# Side-chain recognition between a minibinder and LptE

The target was LptE from Comamonadaceae, a lipoprotein that helps assemble lipopolysaccharide in the outer membrane. The site comprised an exposed strand edge, a neighbouring loop and a helix bearing polar and charged side chains.

Target sequence: MTTGARPSGRPSDTTRRLSRRSLLTGTALLPVTALLGGCGFRMRGAVQFPFRSIAVTGVPAVAAELRRALRGQGELKVLANTDPVSEAEAVCELSDEARNSAILSTNSTGQARDLSITLQVSYRLRTKDGRELIPKTAILLSRDISYNENTVLAKEAEQNFLYRDMMQDMAQQLVRRLAAAKPPAAS

Starting minibinder, 87 residues: DSERDEELKSLVKKVINKILKRQGLKSVVEDVELVIKNGEVKQIILKMEQFEGGYYYNFILPADVVVRIIKHKAPQYVDELKRLLGL

Backbone model:
Amino acid sequence: MTTGARPSGRPSDTTRRLSRRSLLTGTALLPVTALLGGCGFRMRGAVQFPFRSIAVTGVPAVAAELRRALRGQGELKVLANTDPVSEAEAVCELSDEARNSAILSTNSTGQARDLSITLQVSYRLRTKDGRELIPKTAILLSRDISYNENTVLAKEAEQNFLYRDMMQDMAQQLVRRLAAAKPPAAS
Amino acid sequence: DSERDEELKSLVKKVINKILKRQGLKSVVEDVELVIKNGEVKQIILKMEQFEGGYYYNFILPADVVVRIIKHKAPQYVDELKRLLGL
Repeated sequence: MTTGARPSGRPSDTTRRLSRRSLLTGTALLPVTALLGGCGFRMRGAVQFPFRSIAVTGVPAVAAELRRALRGQGELKVLANTDPVSEAEAVCELSDEARNSAILSTNSTGQARDLSITLQVSYRLRTKDGRELIPKTAILLSRDISYNENTVLAKEAEQNFLYRDMMQDMAQQLVRRLAAAKPPAAS
Repeated sequence: DSERDEELKSLVKKVINKILKRQGLKSVVEDVELVIKNGEVKQIILKMEQFEGGYYYNFILPADVVVRIIKHKAPQYVDELKRLLGL
């Protein structure tokens, strides 16, 4: 009565996406095999890029931060901005940089206000042959600072620091997004 | 009115740059844009450039905040500013 082990949701009915994946008796055999190979799975969890080389183009300040962050990973060849893009398996194209500093509220009663500092950058990842690995996607980062109308023009040093901090944060986010890309075809 | 809008942008650029220079600040207003809703200037966008870094950013301010800054820092220009804003 092996069929008695199927819950009423197991087969082609109802519900059991989860049961299908353990359906083969492989699940029962996996305990012994998994114990022997279990350490290998933990090693597979390390972040790796699905390509061996990358070029970064566009938006010079963010591109420089991104190249630095990518080189810190240790396994990836990162082309210099002067190298031919065709020498990379993947090309990350940065575009549409926007830096905005805006007051969040227009209350005229003298209430304390926050100045919103935002950085937006779009990116796209393609193979050297032009095949799209990541479609054009925008990332928006923001920071807030308190302001007083008498000193708001004098906040330039704080704004500059926050833009540099956001560029570093942007680069770290891009590293993770690029690592999650689909691999290009084998060369 | 496009002529009044250009006159307003020019005045704001001039006066804010005078204020920045008097305060020893390193940014300059390179250009000014207006956000107009229902025929009324709601926001003034200062396109900022910082000398030493080549940093560019938009500084987006409500029009009434710009009036109050100029009233406080350069009051001789307030009457002209209010006229161009239709206040």

All structures and binding outcomes here came from computation, not experiment. Each mutant was compared with its parent, the best design up to that point.

## 1. Serine 27 to leucine, tyrosine 57 to phenylalanine

Changing serine 27 to leucine and tyrosine 57 to phenylalanine improved the modelled interface, and this mutant became the parent. On the binder's first strand, Leu27 traded hydrogen bonds to target Glu156 for packing. On the third, Phe57 still lay against target Arg99, Ser101 and Tyr163, though no longer Gln159. The ring apparently sufficed without its hydroxyl, but neither mutation could be credited alone.

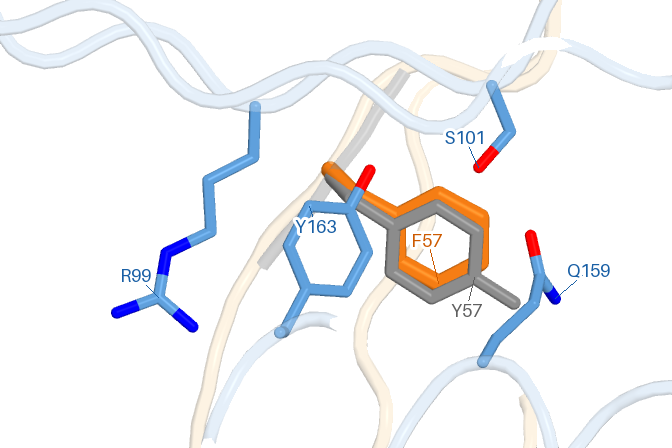
Tyrosine 57 to phenylalanine, with the old side chain gray, the new one orange, and target Arg99, Ser101, Gln159 and Tyr163 blue. The close-ups each come from a single predicted structure, whose polar contacts are dashed; the text goes by what most predictions agree on, which may be fewer bonds.

## 2. Lysine 26 to isoleucine, leucine 27 to phenylalanine

The modelled interface deteriorated on mutating lysine 26 to isoleucine and leucine 27 to phenylalanine. Loop residue 26 kept its backbone hydrogen bond to target Glu156 but lost its packing there, while Phe27 made both contacts. Binder Gln50 and Tyr55 lost hydrogen bonds to the target helix, suggesting that added hydrophobic bulk disturbed a polar neighbourhood.

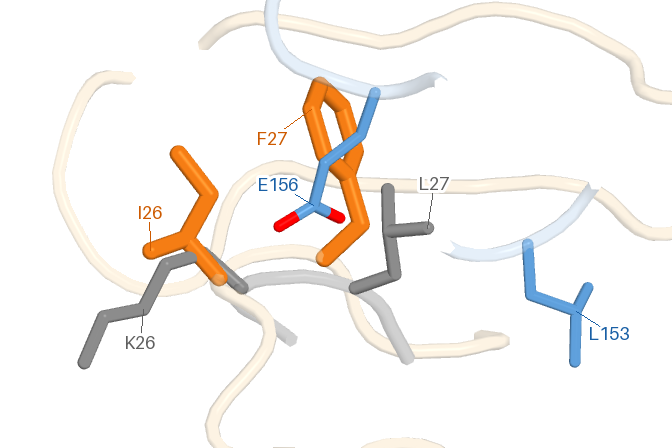
Lysine 26 to isoleucine and leucine 27 to phenylalanine, beside target Leu153 and Glu156.

## 3. Lysine 73 to asparagine

The single mutation of lysine 73 to asparagine improved the modelled interface and was carried forward. In the parent, this second-helix lysine only grazed target Asn150; asparagine hydrogen-bonded to that residue's backbone. A short amide probably held this bond more readily than a long, flexible lysine.

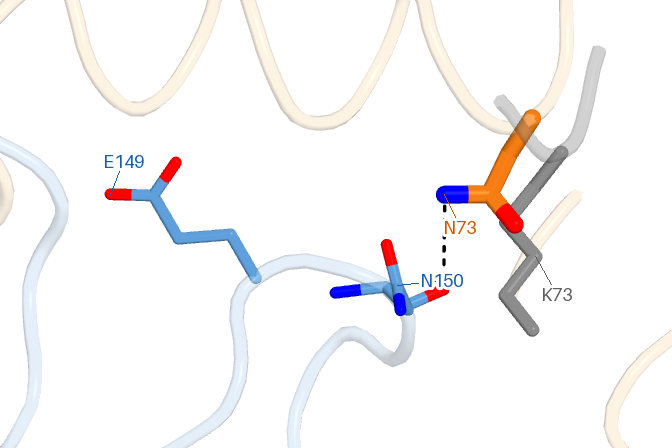
Lysine 73 to asparagine, near target Glu149 and Asn150.

## 4. Glutamate 52 to alanine, valine 65 to arginine

With glutamate 52 changed to alanine and valine 65 to arginine, the modelled interface deteriorated sharply. The binder's loop residue Glu52 had sat near the like charge of target Glu156, and Val65, in the second helix, had rested against target Glu149. Both mutations looked electrostatically reasonable, yet the mutant could not be placed reliably on the target, leaving no contacts to interpret. Crowding by arginine was one possible cause.

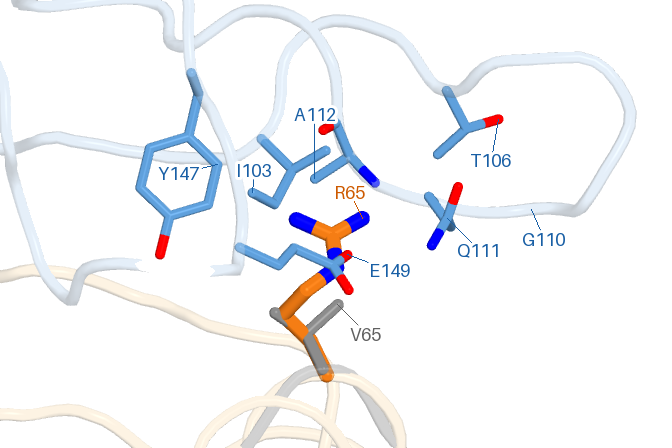
Valine 65 to arginine, overlaid on the parent's pose, with target residues including Ile103, Tyr147 and Glu149.

## 5. Glutamine 23 to tyrosine, tyrosine 55 to threonine

Mutating glutamine 23 to tyrosine and tyrosine 55 to threonine made the modelled interface deteriorate greatly. Gln23, in the binder's first helix, had hydrogen-bonded to the backbone of target Asn150 and Val152; tyrosine found no stable contact. On the third strand, Tyr55 had packed against target Arg99, Asn160 and Tyr163 and hydrogen-bonded to Gln159 and Asn160, whereas threonine reached only Arg99. The binder shifted, plausibly because two anchors were compromised together.

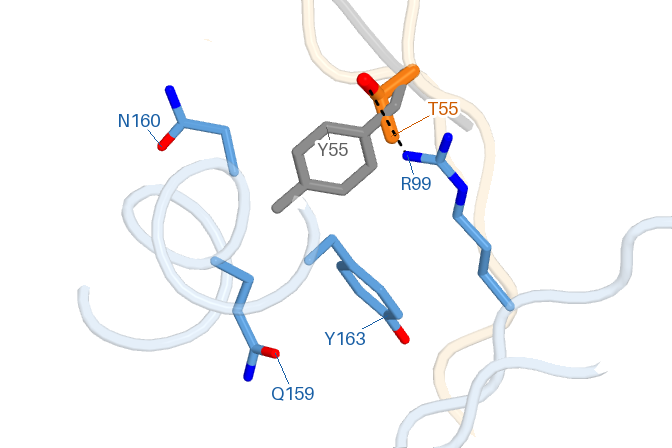
Tyrosine 55 to threonine, with target Arg99, Gln159, Asn160 and Tyr163.

## 6. Leucine 20 to glutamine, phenylalanine 57 to tyrosine

A large deterioration of the modelled interface followed the mutation of leucine 20 to glutamine and phenylalanine 57 to tyrosine. First-helix residue 20 moved its contact from target Val152 to Leu153. Tyr57 kept target Arg99 but exchanged Ser101 and Gln159 for Tyr163. Placing a polar amide against a hydrophobic patch may have been costly, although the restored hydroxyl could also have contributed.

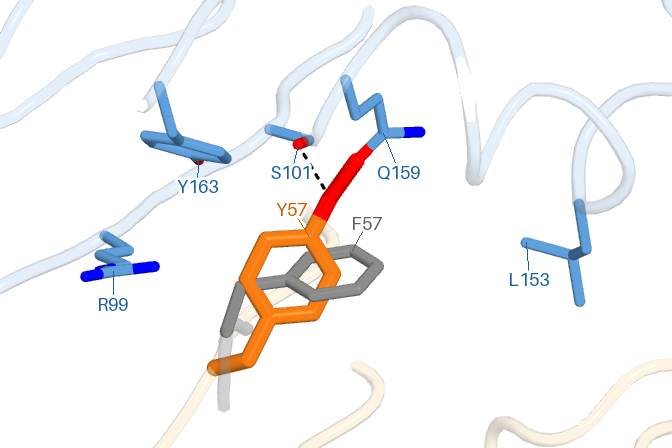
Phenylalanine 57 to tyrosine, among target Arg99, Ser101, Leu153, Gln159 and Tyr163.

## 7. Glutamine 23 to isoleucine

The modelled interface deteriorated when glutamine 23 alone was changed to isoleucine. The hydrogen bonds to the backbone of target Asn150 and Val152 disappeared, leaving only glancing contact with Thr151 and Val152. This stretch of loop backbone seemed to need a polar partner, which a hydrocarbon side chain could not provide.

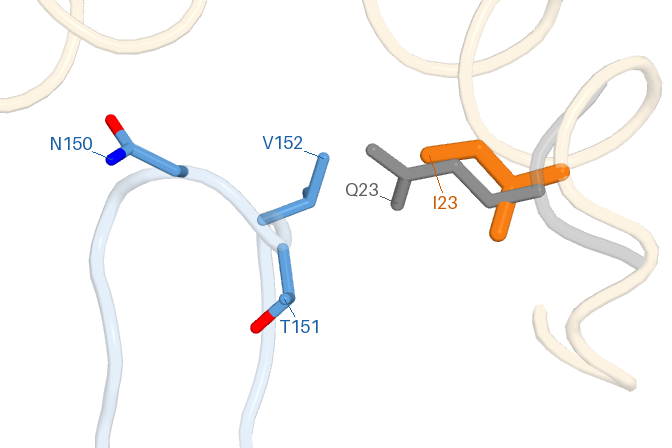
Glutamine 23 to isoleucine, beside target Asn150, Thr151 and Val152.

## 8. Tyrosine 55 to histidine, isoleucine 60 to glutamine

Changing tyrosine 55 to histidine and isoleucine 60 to glutamine caused the modelled interface to deteriorate severely. His55 retained target Arg99 and Asn160 but lost Gln159 and Tyr163. Further along the third strand, Gln60 kept its backbone pairing with target Ser101 and added Ile103, but no longer packed against Asn100. The extra pairing apparently could not offset the shorter ring, the lost hydrophobic side chain, or both.

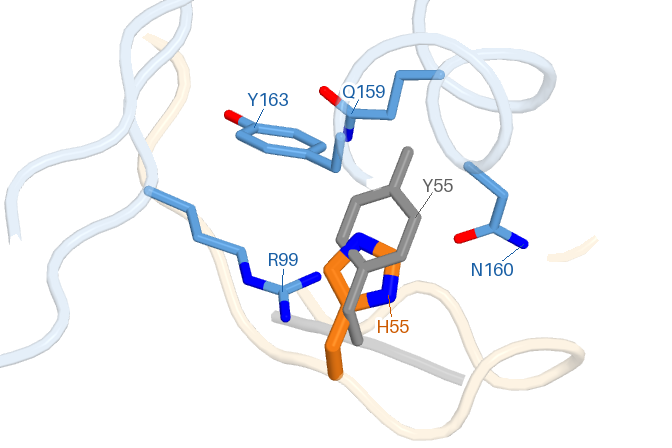
Tyrosine 55 to histidine, with target Arg99, Gln159, Asn160 and Tyr163.

## 9. Leucine 27 to serine, glycine 53 to glutamate

On returning leucine 27 to serine and mutating glycine 53 to glutamate, the modelled interface improved, giving a new parent. Ser27 gave up packing against target Leu153 and recovered its backbone and side-chain hydrogen bonds to Glu156. Loop residue 53, previously only brushing target Asn160, now packed against it and formed a salt bridge with Arg164. Both mutations complemented charges on the target helix, and their contributions were not separated.

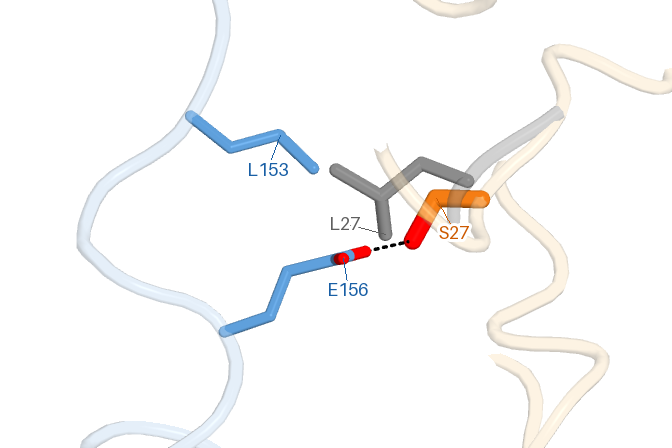
Leucine 27 to serine, beside target Leu153 and Glu156.

## 10. Isoleucine 60 to tryptophan, asparagine 73 to histidine

Together, isoleucine 60 to tryptophan and asparagine 73 to histidine made the modelled interface deteriorate. Trp60 added a hydrogen bond to target Asn100, packing against Ala102 and backbone pairing with Ile103, while His73 preserved the bond to Asn150. These local contacts did not explain the result. Packing lost elsewhere, between binder Ile19, Leu20 and Met48 and target Val152 and Leu153, may have outweighed them.

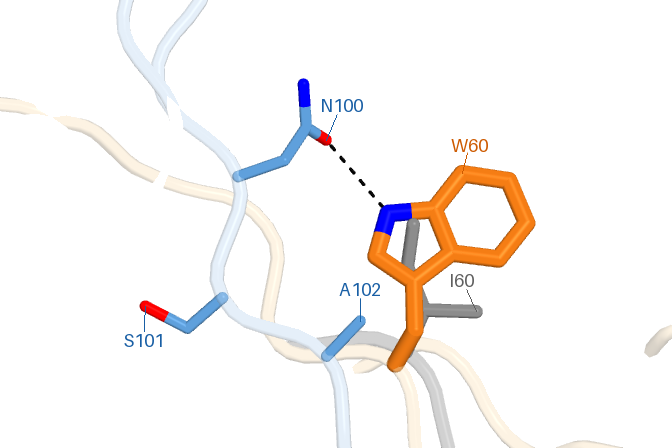
Isoleucine 60 to tryptophan, along target Asn100, Ser101 and Ala102.

## 11. Leucine 25 to tyrosine, tyrosine 55 to phenylalanine

The modelled interface deteriorated after mutation of leucine 25 to tyrosine and tyrosine 55 to phenylalanine. Loop residue 25 kept its packing and gained a hydrogen bond to the backbone of target Leu153. Phe55, however, touched only target Arg99, losing Tyr163 and the bonds to Gln159 and Asn160. The missing hydroxyl was a plausible cause, though it was not tested alone.

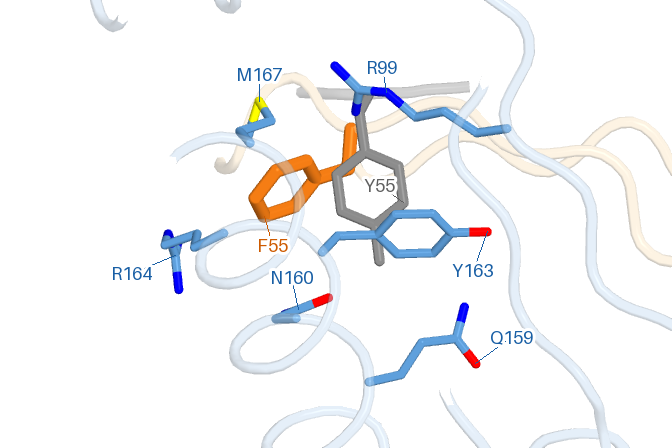
Tyrosine 55 to phenylalanine, with target residues including Arg99, Gln159, Asn160 and Tyr163.

## 12. Serine 27 to arginine

Mutating serine 27 to arginine led the modelled interface to deteriorate. Arginine formed a salt bridge with target Glu156 and a hydrogen bond with Gln159, but serine's hydrogen bonds to Glu156 were lost, along with some packing around target Val152 and Leu153. The charge pair probably did not repay the cost of accommodating a long side chain.

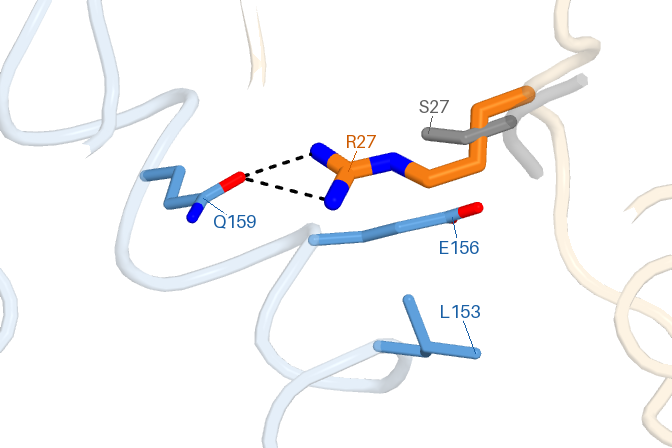
Serine 27 to arginine, near target Leu153, Glu156 and Gln159.

## 13. Aspartate 1 to glutamate, glutamine 50 to asparagine

Changing aspartate 1 to glutamate and glutamine 50 to asparagine left the modelled interface essentially unchanged, and the parent was retained. Residue 1 made no lasting target contact in either form. On the second strand, Asn50 replaced marginal contacts with a hydrogen bond to target Asn160, perhaps offset by binder Phe57 losing contact with target Gln159.

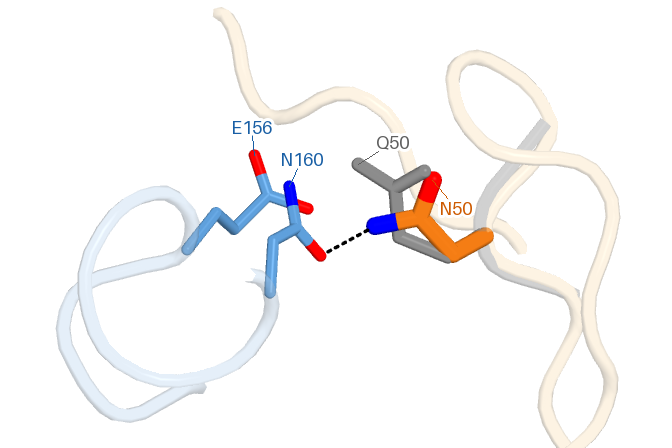
Glutamine 50 to asparagine, near target Glu156 and Asn160.

## 14. Asparagine 73 to leucine

With asparagine 73 mutated to leucine, the modelled interface deteriorated. Although similar in size, leucine could not hydrogen-bond to the backbone of target Asn150 and found no other steady partner. This supported the inference that position 73 contributed through its polar group.

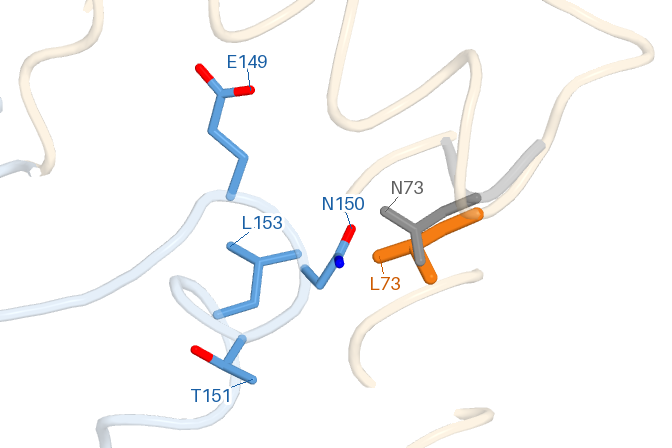
Asparagine 73 to leucine, with target Glu149, Asn150, Thr151 and Leu153.

## 15. Serine 27 to glutamine, tyrosine 56 to lysine

The modelled interface deteriorated on changing serine 27 to glutamine and tyrosine 56 to lysine. Gln27 bonded to target Glu156 through its side chain but no longer through its backbone, and binder Met48 lost contact with target Leu153. Third-strand residue 56 scarcely reached target Arg99 in either form. Extra length at position 27 may have been unfavorable, though an indirect effect of Lys56 remained possible.

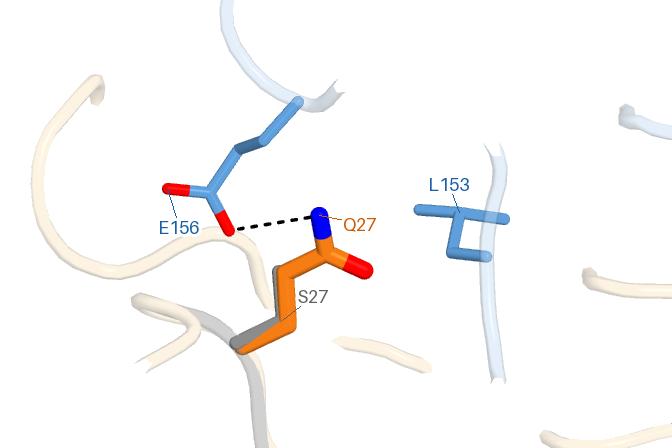
Serine 27 to glutamine, beside target Leu153 and Glu156.

## The resulting design

Mutant 9 was the best overall, with a confidently predicted interface that was greatly improved over the start. It carried glycine 53 to glutamate, tyrosine 57 to phenylalanine and lysine 73 to asparagine.

Final sequence: DSERDEELKSLVKKVINKILKRQGLKSVVEDVELVIKNGEVKQIILKMEQFEEGYYFNFILPADVVVRIIKHNAPQYVDELKRLLGL

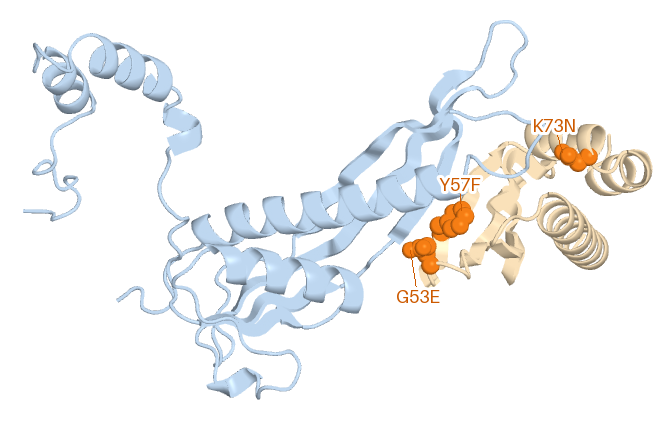
The final complex, with the target pale blue, the binder pale orange and side chains differing from the start as orange spheres.

## What the target asked of a binder

The predictions favored a binder strand paired with target Arg99 and Ser101 through the backbone of residues 58 and 60, flanked by tyrosine at 55 and phenylalanine at 57. Hydrophobic binder residues, including Ile19, Leu20, Leu25, Met48 and Phe59, covered target Val152 and Leu153.

Around this core, they favored well-fitted polar groups on the binder: amides at 23 and 73 for the target's loop backbone, a small serine at 27 for Glu156, and glutamate at 53 opposite Arg164. Binder Arg68, never varied, paired with target Glu149.

The clearest things to avoid were aliphatic side chains at 23 or 73 and arginine at 27. Paired mutations also argued, less directly, against replacing Tyr55, making position 20 polar, or adding bulk at 60 or 65. New local contacts often brought no predicted benefit when existing ones were lost elsewhere.